The target is a ChrR cupin-like domain protein from the bacterium Modestobacter sp. DSM 44400, and the binder is a 75-residue minibinder. Structures and binding outcomes here are all computed, not measured, and could be mistaken.

Target sequence: MDPDERIPYRGEQPYGVSDDLVVLGALDIDASDERLWVSQARDVTFRPLLLSVSQGYFVNILRVRRSGILSRHRHAGPVHALTLRGRWHYLEHDWWAEEGGYSFEPPGDIHTLEVPDGVEEMTTLFHVTGAYI
Starting binder, the first template: METIKEKLRRVLREYGLDSADFDEESLDGDVDEFYRELMRAFAKAGADVALLYKDEDGRMVVQVRKDGKVKKYTF

The two are predicted to dock like this:
């Protein structure tokens, strides 16, 4: 690339005034400002990152500090997960979500999420799409 | 110190919604109930976008776009 051709687009943006969202240090889950976490149950909290009403999706980080069955849900849209700490699985499947792992869930399945005994903390980023339209 | 739920209730009230207009129990439910009710509430308020994120200073930001106008609440 010719260095003199590093010219940003200078025309009008097609999407109006929405800013990009940059969350530095999103994976630094130990540097926790507790004001960013929403209590779901004893020892279960989540940290909202993004909610889009018009496009029907959200991104959050779930933090679980107990074992057991956390939820049973059916999502109409696909779910992406990145496990940041600990491990978990769905009772309906043979695979396990392990730290550093990415999982993709096609739409429509009923999933029962369990954190097994011996896991001191499970922290997972979830991107949930299409679930509430 | 004000929680995310208290901040969200205050933001929703600025758009004319009170406890009769959304299910506060769903805000205390699991994550799916929380987001389902928030999506429903902001849609009832006429918002096209609602964003929740942490800015460069570590503060929580709630950004709402309605009628082509964007308003940010920083906590």
């Amino acid at each position: 690339m010719d260095p003199d051709e590093r010219i940003p687009y200078r025309g009008e943006q097609p999407y109006g005034v929405s800013d990009d969202l940059v969350v530095l240090g999103a994976l630094d889950i130990d540097a926790s400002d507790e004001r960013l976490w929403v209590s779901q149950a004893r020892d279960v909290t989540f940290r909202p990152l993004l909610l889009s009403v018009s496009q029907g999706y959200f991104v959050n980080i779930l933090r679980v500090r107990r074992s057991g069955i956390l939820s049973r849900h059916r999502h109409a849209g696909p779910v992406h997960a990145l496990t940041l700490r600990g491990r978990w699985h769905y009772l309906e499947h043979d695979w396990w979500a392990e730290e550093g792992g990415y999982s993709f869930e096609p739409p429509g399945d009923i999933h029962t999420l369990e954190v097994p005994d011996g896991v001191e903390e499970m922290t997972t980023l979830f991107h949930v799409t299409g679930a509430y339209i | 110190m004000e929680t995310i739920k208290e901040k969200l209730r205050r933001v929703l009230r600025e758009y004319g919604l009170d406890s009769a207009d959304f299910d506060e129990e769903s805000l205390d439910g699991d994550v799916d109930e929380f987001y389902r009710e928030l999506m429903r509430a902001f849609a009832k308020a006429g918002a096209d976008v609602a964003l929740l994120y942490k800015d460069e200073d570590g503060r929580m930001v709630v950004q709402v776009r309605k009628d082509g106008k964007v308003k940010k609440y920083t906590f």

The site on the target is mostly a greasy sheet surface: V38, F46, P48, L49, L50, L51 and F58 are all there. Polar and charged groups sit among and around them, including R35, D33, D19, D20, N60 and H73. The binder lays its helix 3 (roughly D32 to A43) across the sheet, runs its strand 1 (D48 to K54) along target residues L49 to S54, and adds contacts from its N-terminus and strand 2. Each mutant below carries two changes to the current template.

The first mutant combines F34→I in helix 3 with D48→S at the start of strand 1. It ranks far worse, so the template stays. In the template, F34 packs against target V38 and F46, while D48 pairs backbone to backbone with target S54. The mutant has no pose the model trusts, so its new contacts are unknown. Losing an aromatic ring from a greasy patch may be part of the reason.

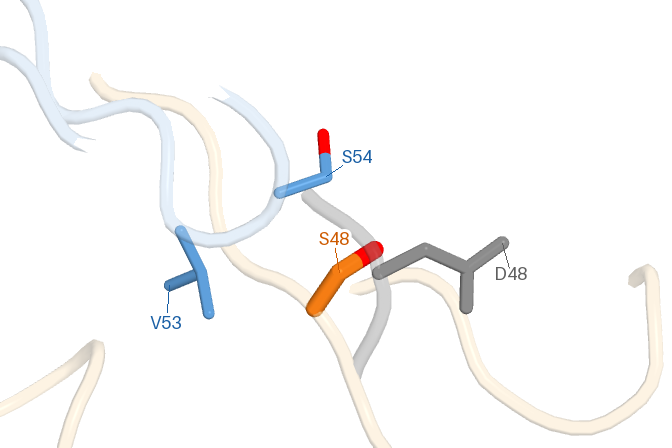
D48→S beside target V53 and S54, with the variant laid onto the earlier design's pose; the old side chain is gray, the new one orange and the target blue. Each close-up shows one of several predicted models, with close polar atoms joined by dashes; only those that persist from model to model count as bonds in the text.

Next come M39→Q, in the middle of helix 3, and A50→V in strand 1. This mutant is much less likely to bind, by the model, and the template is unchanged. M39 reaches target L51, G56, Y57, F58 and Y132; A50 only grazes L51 and S52. No reliable pose emerges for the pair. Q is about as long as M but polar, which probably suits this greasy pocket less well.

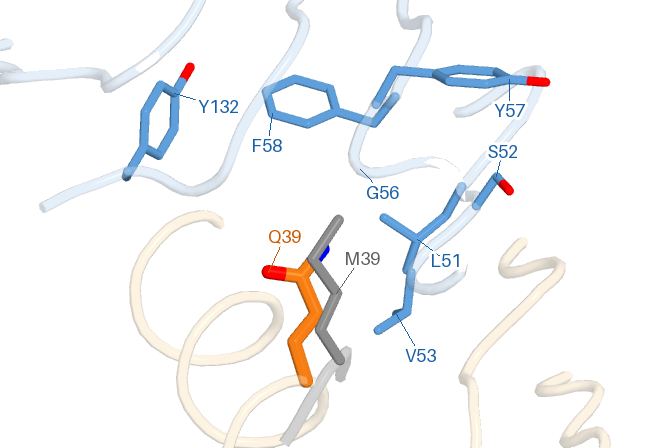
M39→Q, with target L51, S52, V53, G56, Y57, F58 and Y132.

Now M60→N and Q63→E, both in strand 2. The pair is predicted to boost binding by a large margin, and it becomes the template. M60 packs on target L36; N60 keeps that contact and adds an H-bond to target D33. Binder R65 now H-bonds to the backbone of target D19 and D20, and I4 pairs its backbone with R35, though K54 lets go of L36. Residue 63 touches nothing steadily before or after. The likeliest reason is that a polar side chain suits a spot beside an acidic residue.

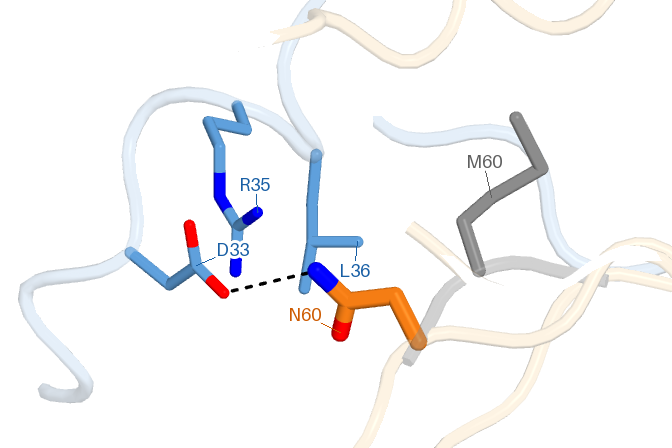
M60→N, with target D33, R35 and L36.

E2→L, in the N-terminal loop, is paired with Y35→R in helix 3. The mutant ranks far worse and is dropped. Y35 packs on target F46, F58 and N60 and H-bonds to N60; R35 on the binder keeps only F58. Residue 2 just grazes target R35 either way, and binder F75 loses its hold on L36. A charged side chain probably fits poorly among these aromatic neighbors.

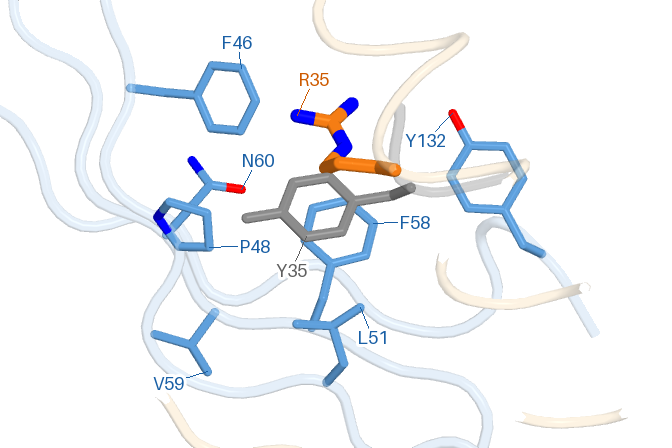
Y35→R, with target F46, P48, L51, F58, V59, N60 and Y132.

F42→H, in helix 3, joins L51→W in strand 1. Binding is predicted to diminish sharply, and the template holds. Binder F42 packs on target L51, and binder L51 packs on target L21 and L50. The mutant's pose is too uncertain to show what replaces them. W is much larger than L, so crowding is a plausible cause, but F42→H could matter as much.

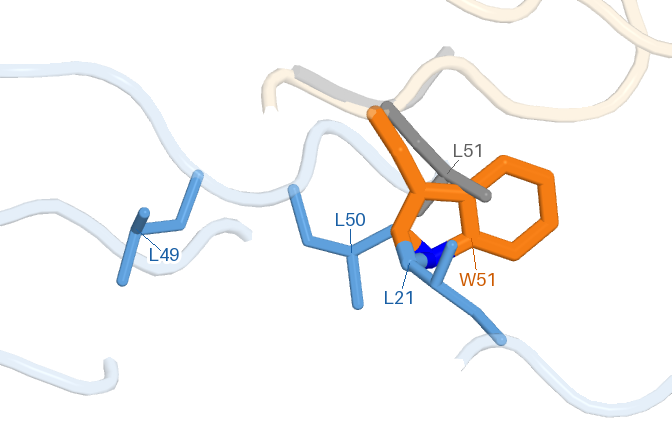
L51→W, with target L21, L49 and L50.

L38→K, in helix 3, goes with R65→A in strand 2. By the model this mutant is far less likely to bind, and the template stays. L38 packs on target L51, while R65 uses its side chain to H-bond to the backbone of target D19 and D20. A cannot make those bonds, and it removes a positive charge near two acidic residues. That may explain the drop, though the pose is unreliable and the pair can't be split here.

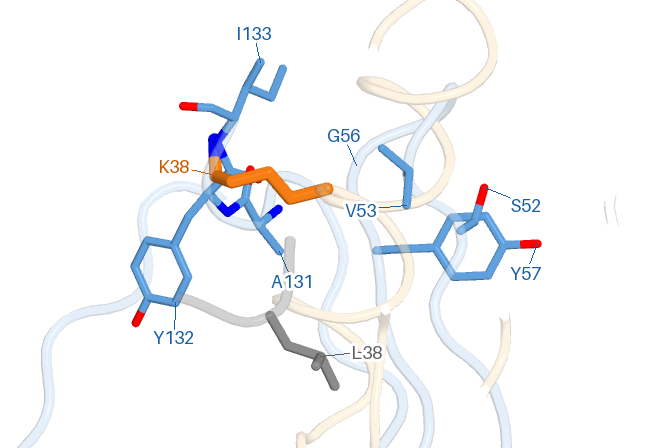
L38→K, with target S52, V53, G56, Y57, A131, Y132 and I133, the variant laid onto the earlier design's pose.

T3→E and A47→E put acidic groups in two loops. The mutant ranks far worse, leaving the template as it was. Both original residues make only light contact, T3 with target R35 and A47 with target V53. Those contacts don't explain so large a drop, and the model offers no dependable pose to fill the gap.

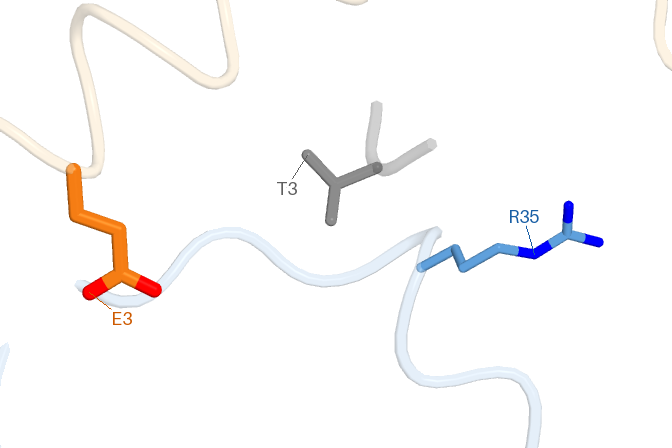
T3→E beside target R35, with the variant laid onto the earlier design's pose.

L27→G, in helix 2, is tried with L38→K, seen before beside R65→A. This mutant ranks level with the template, which is kept. K38 now only brushes target L51, and G27 stays at the fringe near V38 and S39. Y35 gains target P48, while V31 loses its backbone H-bond to Q40 and F42 loses L51. Perhaps these shifts offset one another. L38→K is evidently tolerated in this pairing, which casts some suspicion on R65→A in the earlier one.

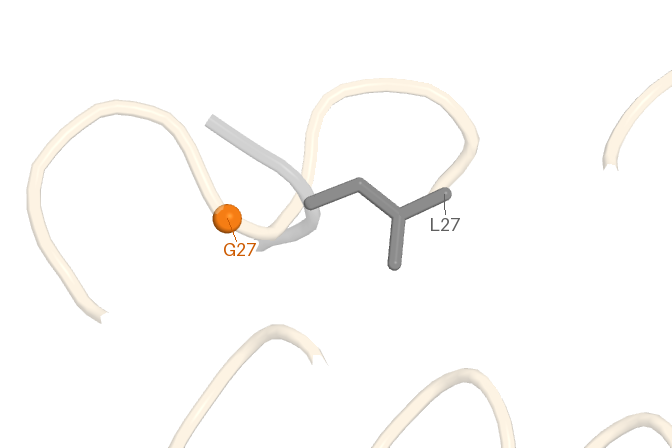
L27→G in helix 2, where no target residue is close enough to be drawn.

I4→F, in helix 1, comes with R65→Q in strand 2. It is predicted to diminish binding greatly, and the template remains. I4 pairs its backbone with target R35 and packs on L36; F4 moves to V38 and P48 instead. Q65 H-bonds to target S18 rather than to the backbone of D19 and D20, and F75 loses L36. Q lacks the positive charge of R, which may count beside those two aspartates.

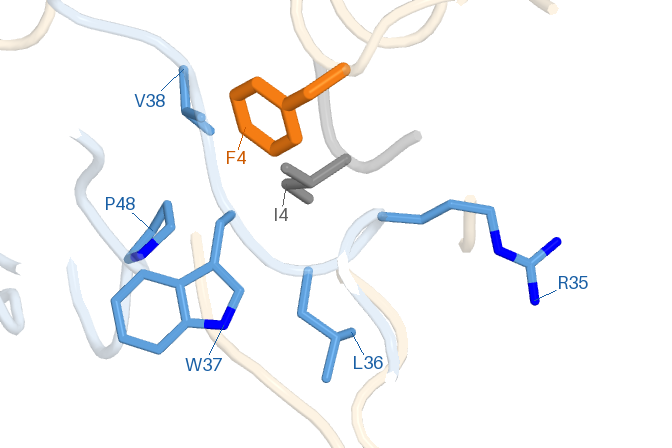
I4→F, with target R35, L36, W37, V38 and P48.

L27→I, in helix 2, is combined with A50→G in strand 1. The mutant ranks worse, by a plain rather than a large margin, so the template stands. A50 pairs backbone to backbone with target L51; G50 loses that and only skims L21 and L50. M39 gains Y132 and D48 gains H-bonds to S54, but Y35 loses its H-bond to N60. G is more flexible than A, which may loosen the strand.

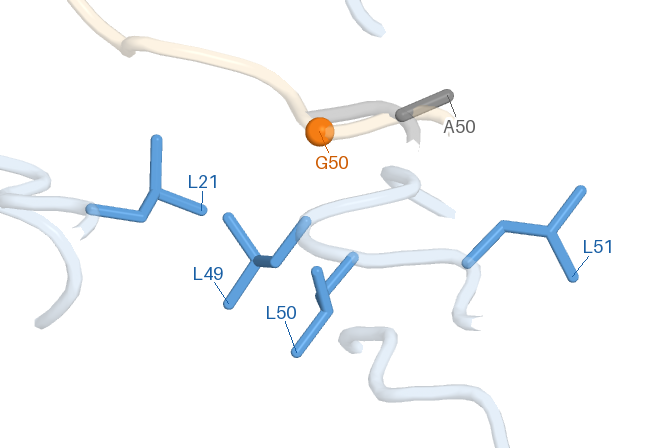
A50→G, with target L21, L49, L50 and L51.

M1→A, at the N-terminus, and A50→N, in strand 1, make the next mutant. It is much less likely to bind, by the model, and is not kept. M1 packs on target R35, and A50 holds its backbone pairing with target L51. No trustworthy pose shows whether either survives. A is far smaller than M, and N is more polar than A, so either change could contribute.

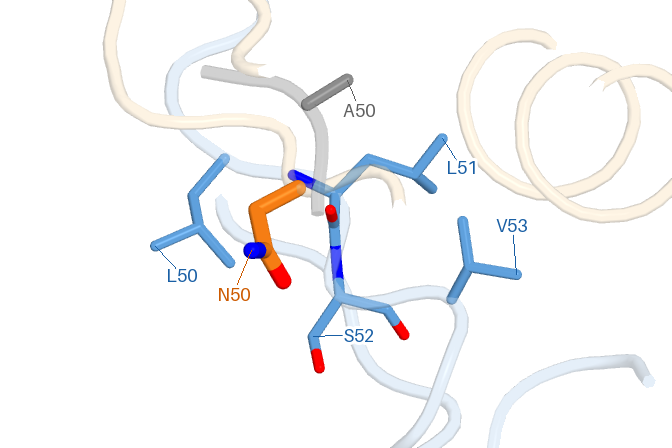
A50→N, with target L50, L51, S52 and V53, the variant laid onto the earlier design's pose.

E2→Q, in the N-terminal loop, accompanies D48→L in strand 1. The mutant ranks plainly worse, and the template is retained. L48 keeps the backbone pairing with target V53 and S54 and even adds packing on S54, while residue 2 still only grazes R35. The listed contacts therefore don't account for the loss.

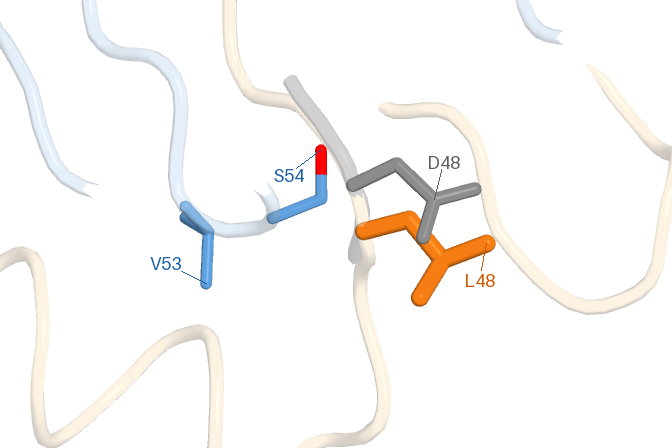
D48→L, with target V53 and S54.

A50→L and L52→V are neighboring changes in strand 1. Together they are predicted to boost binding, and this mutant becomes the template. L50 keeps the backbone pairing with target L51 and adds side-chain packing there. V52 gives up L36 but keeps P48 and its backbone pairing with L49. Elsewhere M39 gains Y132 and K54 regains L36, while V31 loses Q40 and F42 loses L51. Extra greasy surface at 50 may help, but the credit can't be divided.

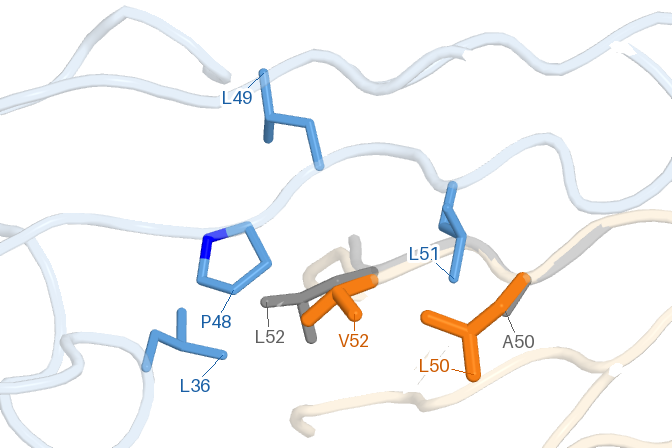
L52→V and A50→L, with target L36, P48, L49 and L51.

M39→A, in helix 3, is paired with L50→R in strand 1. The result ranks far worse, and the template stays. M39 packs on target L51, V53, G56 and Y132, and L50 packs on L51. The model finds no convincing pose for the mutant. A fills far less space than M, and R brings charge to a greasy spot; either could hurt.

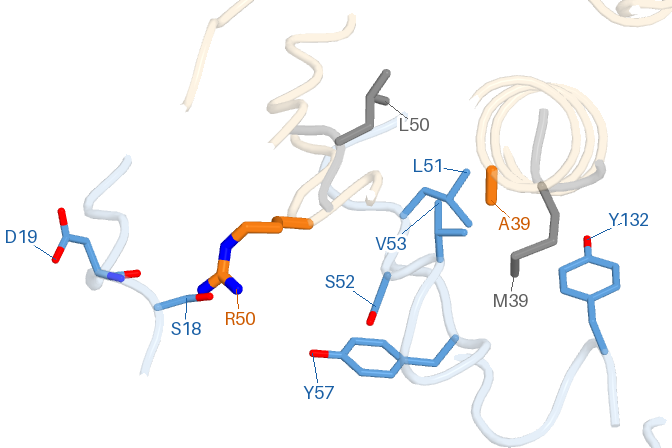
M39→A and L50→R, with target S18, D19, L51, S52, V53, Y57 and Y132, the variant laid onto the earlier design's pose.

Y35→W, in helix 3, goes with N60→S in strand 2. By the model, binding is far less likely, and the template is unchanged. Y35 packs on target F46, F58, N60 and Y132 and H-bonds to N60; binder N60 H-bonds to D33 and packs on L36. The new pose is too doubtful to compare. W is bulkier than Y and S is shorter than N, so both sites are suspects.

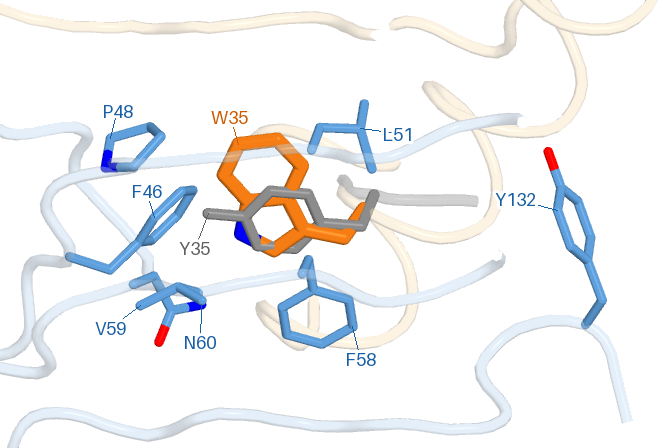
Y35→W, with target F46, P48, L51, F58, V59, N60 and Y132.

Y35→M replaces the same helix 3 residue, while L50→A restores the original strand 1 residue. This mutant ranks better and becomes the template. M35 gives up F46, Y132 and the H-bond to N60, but packs on target P48, L51, F58 and N60. A50 keeps both its backbone pairing and its packing on L51. D30 gains an H-bond to H73, and V31 regains its backbone H-bond to Q40. A flexible, greasy side chain probably suits this surface, though the two changes aren't separated.

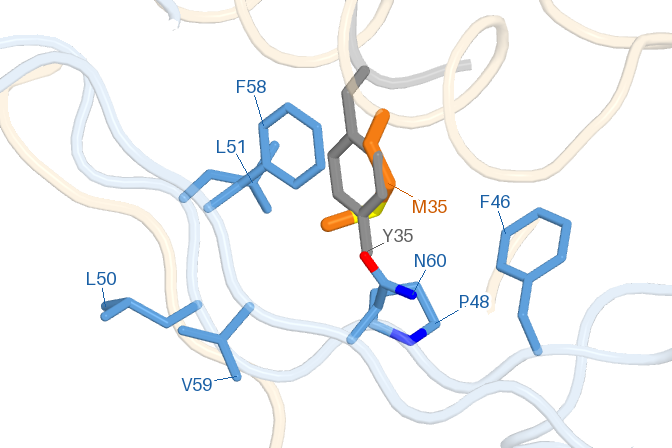
Y35→M, with target F46, P48, L50, L51, F58, V59 and N60.

A50→S and Y53→D both fall in strand 1. The mutant is predicted to bind far less well, and the template stays. A50 loses its pairing and packing with target L51, and Y53 loses L21 and V23; neither new residue holds a steady contact. D30 also drops its H-bond to H73. Putting a charged D where an aromatic ring met greasy residues is a likely part of the problem.

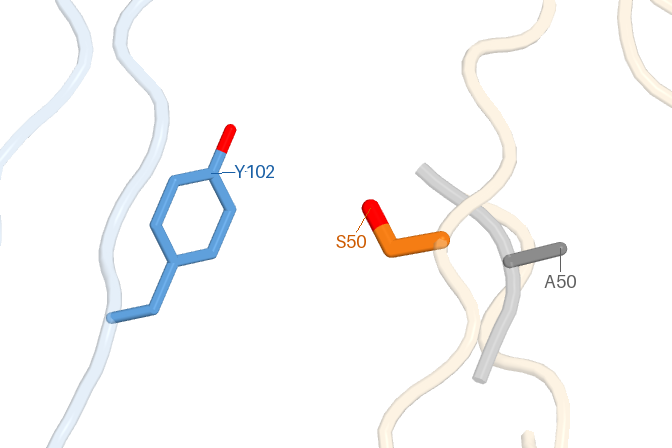
A50→S near target Y102, with the old binder laid onto the new pose.

The best design overall is therefore the mutant with Y35→M and L50→A. Compared with the start, it carries Y35→M, L52→V, M60→N and Q63→E, with A50 back in place, and it ranks far better by the model.

Final binder: METIKEKLRRVLREYGLDSADFDEESLDGDVDEFMRELMRAFAKAGADVALVYKDEDGRNVVEVRKDGKVKKYTF

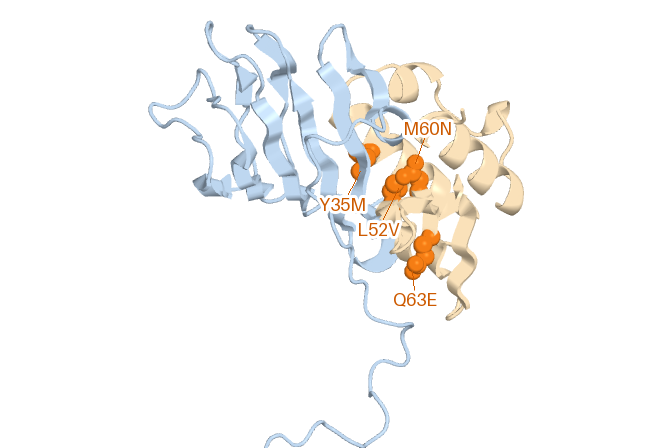
The whole final complex, with the target pale blue, the binder pale orange and the side chains that differ from the start shown as orange spheres.

What does this target want from a binder? The predictions favor a greasy helix 3 over the sheet. F34 covers target V38 and F46, and M39 fills the area around L51, G56 and F58; both mutants that replace M39, with Q or A, rank far worse, each alongside another change. At 35, M appears in a better mutant, while R and W appear in much worse ones. L38 looks more forgiving, since K is tolerated there in one pairing.

In strand 1, the predictions favor a small or greasy residue at 50 that keeps the backbone pairing with target L51. A and L both appear in successful templates, whereas G, N, S, R and even V appear only in losing pairs. Keep D48, whose replacements by S and L both rank lower, and keep Y53 against target L21 and V23. V52 fits the winning designs, but its own share is unknown.

At the polar edge, favor N60 for target D33 and R65 for the backbone of D19 and D20. Both mutants that lose R65 fall far behind, though never with that change alone. Avoid placing charge in the greasy center, adding acidic groups at positions 3 and 47, or trading strand contacts for bulk such as W at 51. Because changes came in pairs, these are leanings, and single changes would be the way to test them.